Q: The target is a DUF5615 family PIN-like protein from a Dehalococcoidia bacterium.

Target sequence: MDSEAWDFAREHGYAIVSKDADFRDMAPRLGPPPKVIHLDVGNISTAGVAELLRANGQELPAFGGDGNALLVLSA

Starting nanobody, numbered sequentially: DVQLVESGGGSVQAGGSLRLSCAASGRTFSIYIMAWFRQAPGKEREFVVAINWNDGSTSYADSVKGRFTISVDNAKDTVYLQMNSLKPEDTAVYYCAALLIGPGGNFYLLYWGLGTQVTVSS

Predicted structure:
């Protein structure tokens, strides 16, 4: 993880989606933008990420419009 | 910058069909997942379907299974949503979303389209 990814996401309007604690820890410290979605899921298959989107299909869009810097999704 | 451009929305009578498209352009990262969400008037945005770009695996919301089919055209960086047997309850703005693989492959970048309106009349 590096500051280039953070700066790129900020400048281009992406949210960061990651299992990596570094982005989770940066979010409250640096503030949005970008917003960070942390995946607290342990080992997850490629199909599991799509299912996580399905299972959290209301929380994820709601986060996009609120003032919070960090959303944690669990399986 | 990625740009997601939805098209194909419109008005249709119940029982009818529509095909939505979402074209991704300007991207510098590989697409991992493309998804559709929708938001009906007065309701929260909800998941409709996602497709893994590389292996074609899908996950559908129960409310659309058997009626909606997602597919991809890799050559055009475009995802399609074929919506059959439409019901008034399917009336919503439909939003495309993309998860892109970030540099190094250990995180994703999420981006949303602007949406296209689908209206289903009785």
């Amino acid at each position: 993880m590096d500051s280039e990814a953070w700066d790129f996401a900020r400048e281009h309007g992406y949210a960061i989606v990651s299992k990596d604690a570094d982005f989770r820890d940066m979010a409250p410290r640096l503030g949005p933008p970008p917003k960070v979605i942390h995946l607290d899921v342990g080992n997850i298959s490629t199909a599991g990420v799509a299912e996580l989107l399905r299972a959290n299909g209301q929380e994820l869009p709601a986060f996009g419009g609120d003032g919070n810097a960090l959303l944690v999704l669990s399986a | 910058d990625v740009q997601l451009v939805e098209s194909g929305g419109g008005s249709v009578q119940a029982g009818g069909s529509l095909r939505l498209s979402c074209a991704a352009s300007g991207r510098t990262f590989s697409i991992y997942i493309m998804a559709w969400f929708r938001q009906a008037p007065g309701k929260e945005r909800e998941f409709v379907v996602a497709i893994n770009w590389n292996d074609g695996s899908t996950s559908y919301a129960d409310s659309v299974k058997g009626r909606f089919t997602i597919s991809v055209d890799n050559a055009k960086d475009t995802v399609y949503l074929q919506m059959n047997s439409l019901k008034p309850e399917d009336t919503a703005v439909y939003y495309c979303a993309a998860l892109l693989i970030g540099p190094g492959g250990n995180f994703y970048l999420l981006y949303w389209g602007l949406g296209t309106q689908v209206t289903v009349s009785s």

All structures and binding effects here are model predictions, with no experiment behind them.

Is the mutant with I33P, N106R, L109M and L110F going to bind the target worse?

A: Yes, far worse by prediction, and no reliable complex emerges. In the starting design, binder Ile33 rests on target Val49 and Ala50, Leu109 meets target Phe8 and Tyr14, and Leu110 shares a backbone hydrogen bond with target Ala15. Proline might distort CDR1, but no single substitution can be blamed.

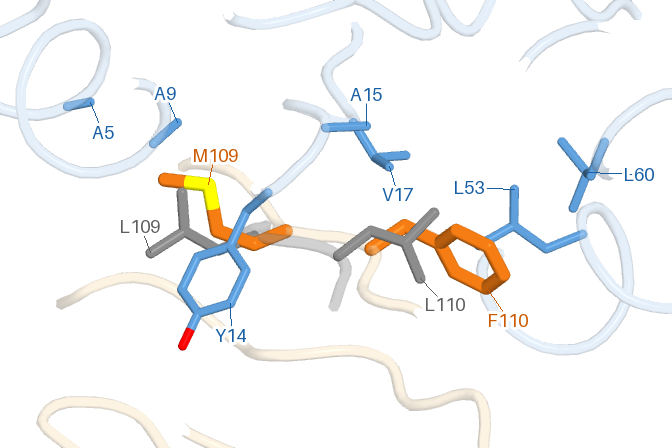
L110F and L109M near target Tyr14, Ala15 and Leu53, with old side chains gray, new ones orange and target residues blue. In every panel, a dashed line is a polar contact in that particular model; a bond that most other predictions lack is treated as absent in the text.

Q: Predict the consequence of T58A, L100A, F107E and L109D for target engagement.

A: Probably much weaker engagement, with no dependable placement of the binder. Its original Phe107 lies against target Ala5 and Phe23, while Leu100 and Leu109 both touch target Tyr14. Putting carboxylates on this largely nonpolar surface is plausibly costly, as burying a charge means stripping away its water.

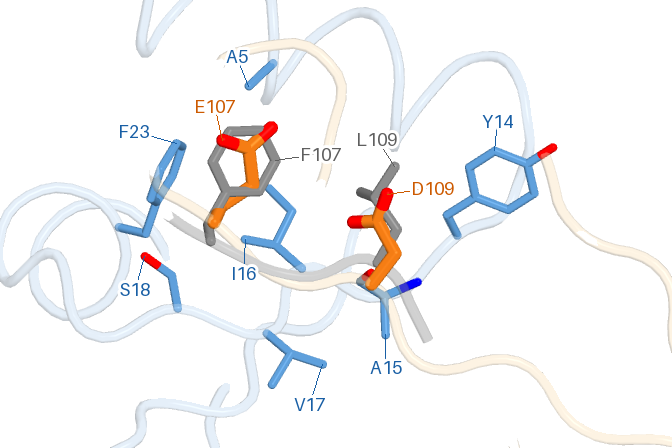
F107E and L109D near target Ala5, Tyr14 and Phe23.

Q: Does L99I strengthen binding?

A: No, predicted binding gets weaker. The binder's CDR3 residue 99 trades contact with target Val17 for target Leu53. Both side chains are equally large and hydrophobic, so shape may matter: isoleucine branches closer to the backbone.

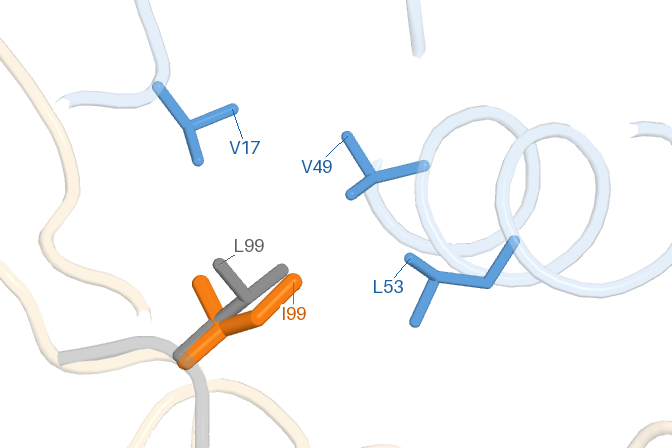
L99I among target Val17, Val49 and Leu53.

Q: Will Y32M make the binder bind worse?

A: No, it is expected to bind about equally, so the starting design remains the running best. In CDR1, methionine keeps tyrosine's packing against target Thr46 and Val49 but loses the hydrogen bond to the Thr46 backbone. Binder Ile33 also reaches that threonine now. The bond seems dispensable when the packing survives.

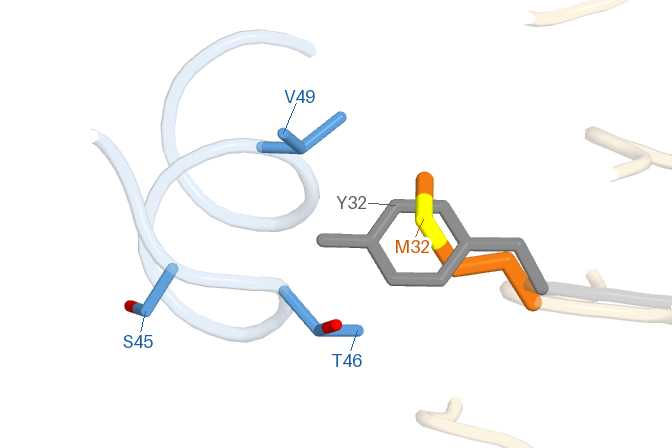
Y32M beside target Thr46 and Val49.

Q: What do F29L, N106E, Y108L and L109I do to engagement?

A: Probably little, and they are not kept. Binder Leu29 still touches target Phe8, and Leu108 retains the backbone hydrogen bond to target Val17, which needs no particular side chain. Ile109 keeps target Tyr14 but loses Phe8, which binder Pro103 picks up. Gains and losses may cancel.

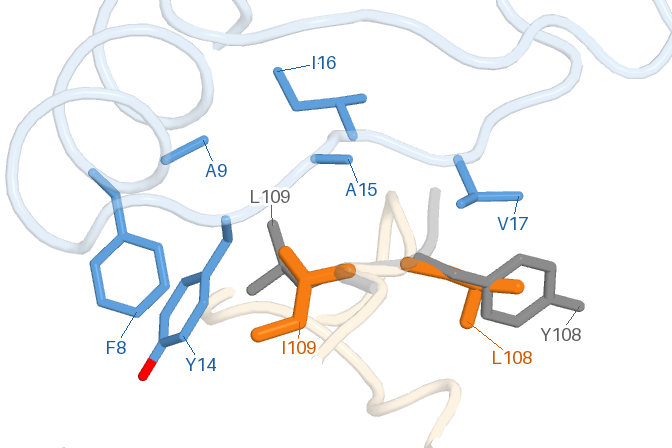
L109I and Y108L near target Phe8, Tyr14 and Val17.

Q: Do Y32K, L100H, N106D and L110I strengthen binding?

A: No, predicted binding gets far weaker, with no credible docked structure. Binder positions 32 and 100, previously against target Val49 and Tyr14 respectively, receive more polar side chains. That may suit those surfaces poorly, though the four effects cannot be separated.

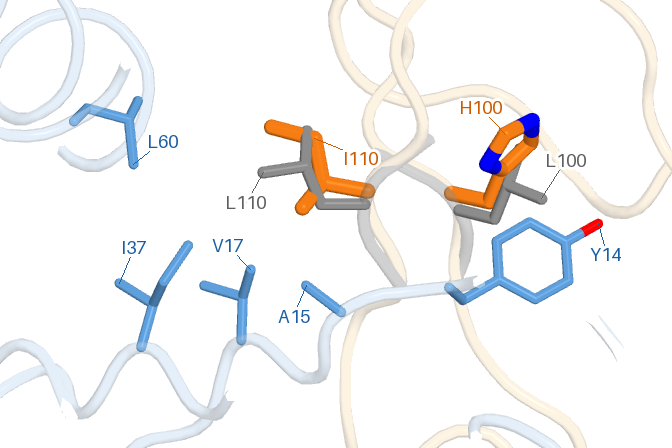
L110I and L100H near target Tyr14, Ala15 and Ile37.

Q: Is the mutant with L99M, F107V, L109F and L110W going to bind worse?

A: No, it is predicted to bind better and becomes the running best. All four substitutions lie in CDR3. Phe109 extends leucine's contacts with target Phe8 and Tyr14 to Ala5, Ala9 and Ile16. Trp110 keeps the backbone bond to target Ala15 and adds packing against Ile37, Leu53 and Leu60.

Binder Met99 touches target Val49 as well as Val17, and Val107 still meets target Ala5 and Phe23. Fuller coverage of hydrophobic surface is a likely explanation, but the credit belongs to the set.

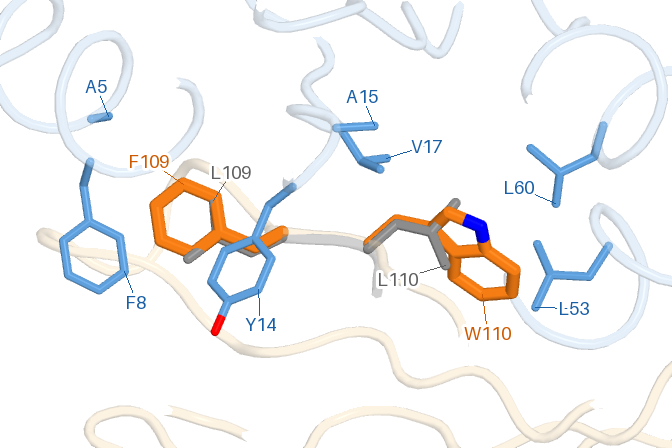
L110W and L109F among target Phe8, Tyr14, Leu53 and Leu60.

Q: Predict the consequence of A50R for engagement.

A: Probably much weaker engagement. The binder's Ala50, in CDR2, faces the target's own Ala50. Arginine keeps that contact, but binder Ile33 loses target Val49, and framework Phe47 loses target Leu53 and Gly57. A long, charged side chain seems to crowd a spot suited to a small one.

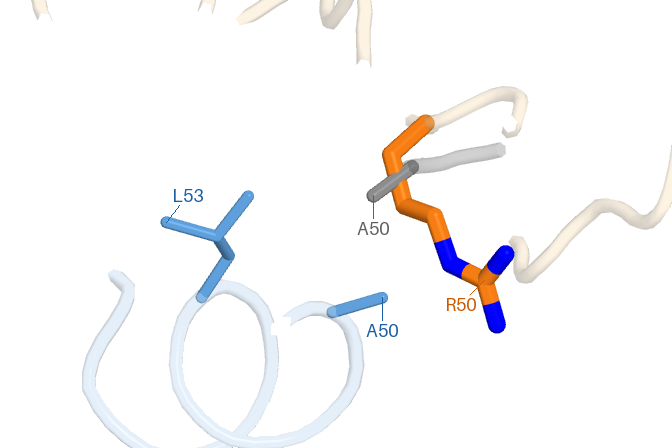
Binder substitution A50R beside target Ala50 and Leu53.

Q: Do Y32E, S59K, N106Q and Y108V strengthen binding?

A: No, modelled binding drops sharply, and the complex cannot be placed reliably. Binder Tyr32 packs on target Thr46 and Val49 in the running best, so glutamate may be a poor replacement. Lysine replaces a serine that bonds to target Glu51 but also touches the positively charged Arg54. The cause remains unresolved.

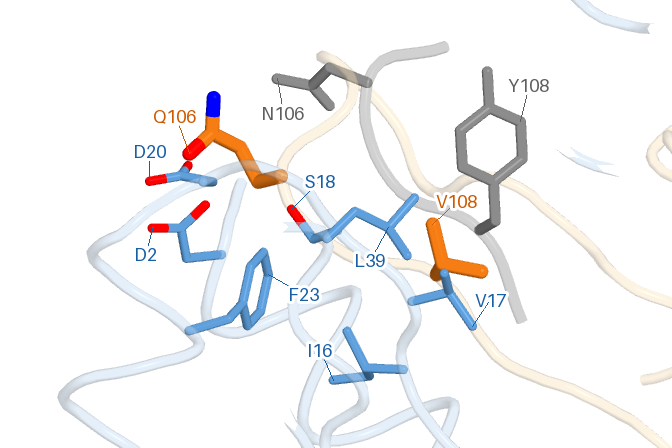
Y108V and N106Q, overlaid on the earlier design's pose, near target Val17, Ser18 and Phe23.

Q: Will Y32I, D55M, P103A and Y111F make binding worse?

A: Yes, far worse by prediction. Binder Ile32 loses target Val49 and only grazes Thr46, while Ala103 gives up proline's contact with target Ala5. Met55 finds no lasting partner, and Phe111 still touches target Tyr14. Isoleucine may lack the reach of tyrosine or methionine at 32, although this mutant does not isolate it.

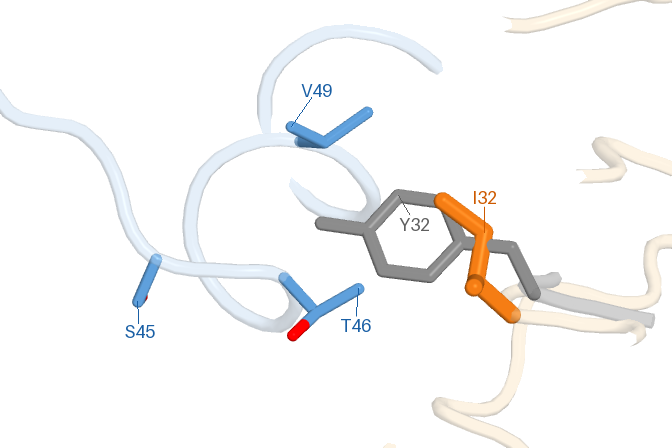
Y32I near target Thr46 and Val49.

Q: How does F109R affect engagement?

A: It probably weakens it greatly, leaving no trustworthy binding arrangement. Binder Phe109 sits among target Ala5, Phe8, Ala9, Tyr14 and Ile16, which offer no acidic partner for arginine. This single substitution suggests that the pocket tolerates a positive charge poorly.

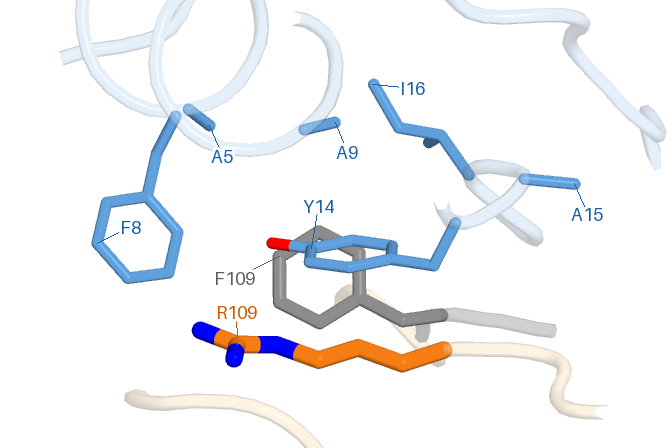
F109R among target Ala5, Phe8, Tyr14 and Ile16.

Q: Does F109V strengthen binding?

A: No, computed binding gets much weaker. Of the ring's partners, valine retains only target Tyr14, and binder Val107 also loses target Ala5. Being hydrophobic appears insufficient: leucine and isoleucine serve in the earlier designs, but valine falls well short of phenylalanine in filling this pocket.

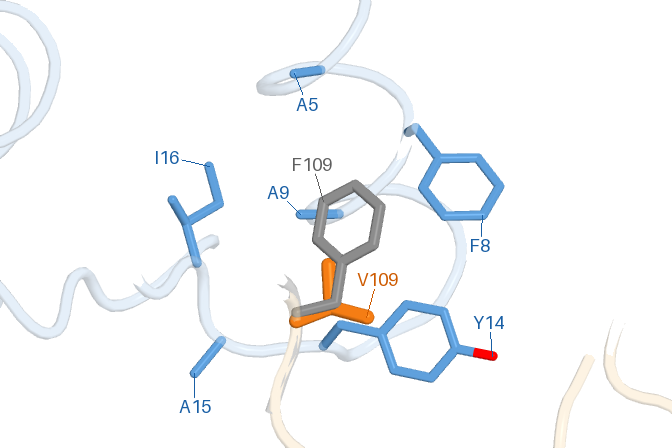
F109V near target Phe8, Ala9 and Tyr14.

Q: Is the V107L mutant going to bind worse?

A: No, about equally in the prediction, so valine stays. Leucine keeps target Phe23 but loses Ala5, as do binder Pro103 and Phe109. Those Ala5 contacts appear expendable here.

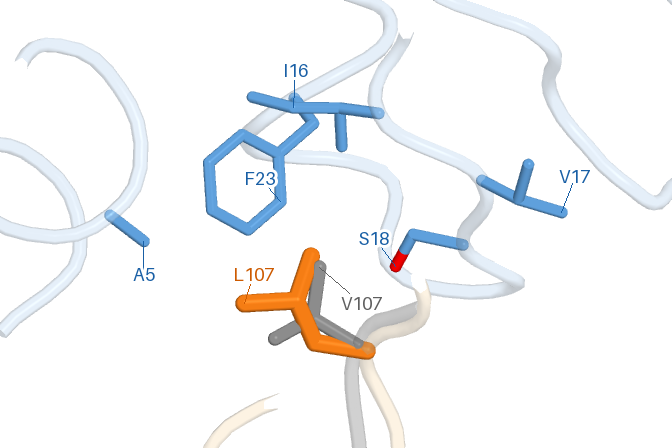
V107L near target Ala5 and Phe23.

Q: Predict the consequence of S59I for engagement.

A: Probably stronger engagement, making this the running best. In CDR2, serine hydrogen-bonds to target Glu51 and touches Ala50 and Arg54. Isoleucine gives up the bond and packs against all three, plausibly using the hydrocarbon stems of the charged side chains. Binder Tyr32 also gains a hydrogen bond to target Thr46, while a few contacts elsewhere lapse.

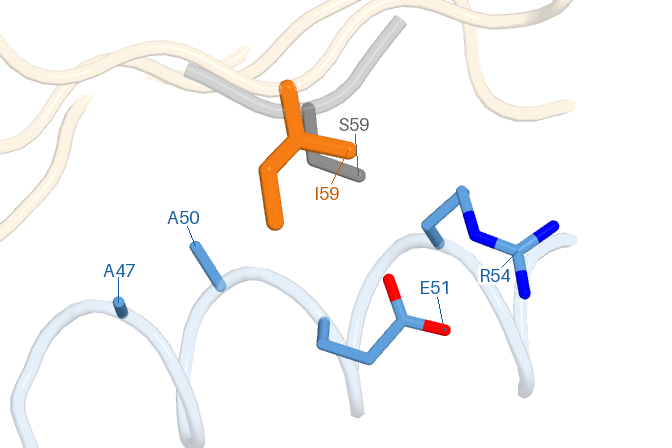
S59I against target Ala50, Glu51 and Arg54.

Q: Do N52S, M99A, Y108W and F109Y strengthen binding?

A: No, predicted binding gets weaker. Binder Ser52 lacks asparagine's hydrogen bond to target Thr46, Ala99 loses target Val17 and Val49, and Tyr109 no longer touches target Ile16. Trp108 adds packing on target Val17 and Ser18, apparently too little to offset the combined losses.

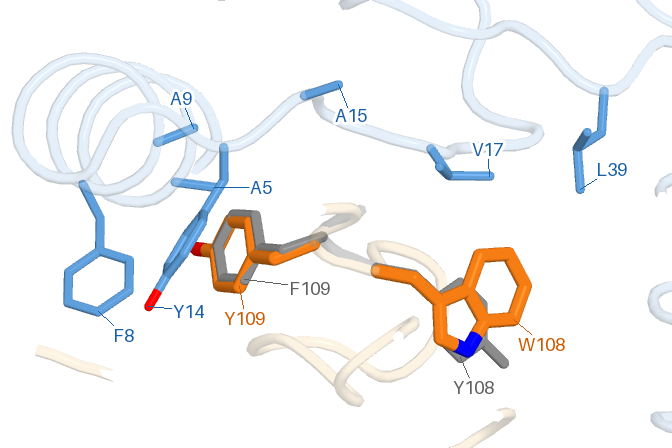
F109Y and Y108W near target Phe8, Tyr14 and Val17.

Q: Will Y111G make binding worse?

A: Yes, it is expected to be far worse. Binder Tyr111 rests on target Tyr14, and glycine has no side chain to do so. Binder Val107 also loses target Phe23, and Tyr32 loses its bond to target Thr46. Glycine's flexibility may unsettle CDR3 beyond the missing ring.

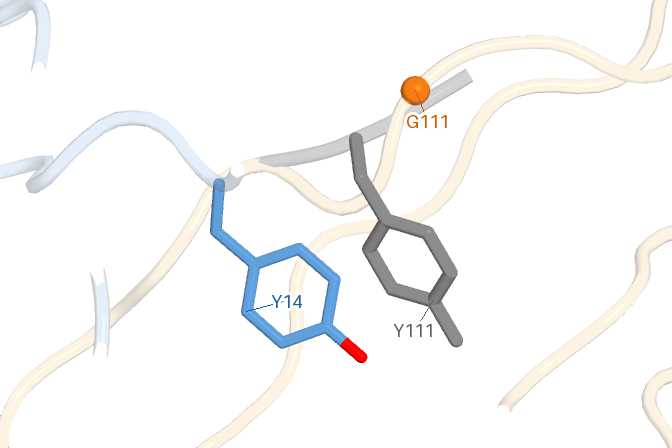
Y111G beside target Tyr14.

Q: Which design is best overall?

A: The one carrying S59I, L99M, F107V, L109F and L110W, which is predicted to bind far better than the start, with a confidently modelled interface.

Final sequence: DVQLVESGGGSVQAGGSLRLSCAASGRTFSIYIMAWFRQAPGKEREFVVAINWNDGSTIYADSVKGRFTISVDNAKDTVYLQMNSLKPEDTAVYYCAAMLIGPGGNVYFWYWGLGTQVTVSS

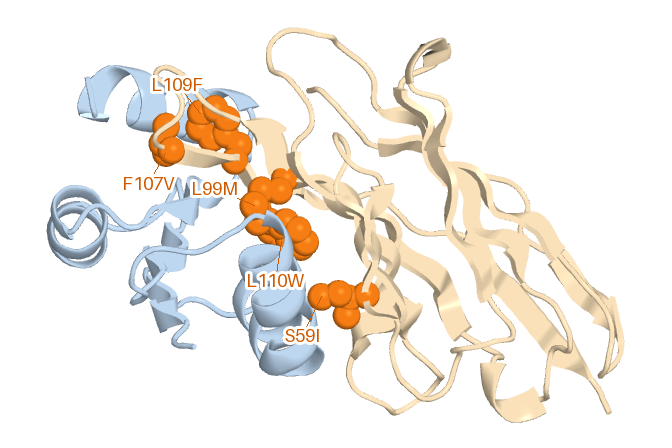
The final complex, with the target pale blue, the binder pale orange and the side chains that differ from the start as orange spheres.

Q: What does this target want from a binder?

A: The predictions favor a hydrophobic CDR3 whose backbone at 108 and 110 pairs with the target strand at Val17 and Ala15. They favor phenylalanine at binder position 109 for the pocket by target Phe8 and Tyr14, and a ring at 111 against that same tyrosine. Trp110, reaching target Ile37, Leu53 and Leu60, and Met99, spanning target Val17 and Val49, are favored as part of a set. Binder position 107 accepts valine or leucine.

Along the target helix from Thr46 to Arg54, they favor a long, uncharged side chain at binder position 32, a small one at 50 and isoleucine at 59. Framework Phe37, Arg45, Phe47 and Trp112 cover the target from Leu53 to Pro61, though no substitution tests them.

The predictions argue against arginine at binder positions 50 or 109, valine at 109, isoleucine at 99 and glycine at 111. Less certainly, they also discourage new charges on the other nonpolar contacts.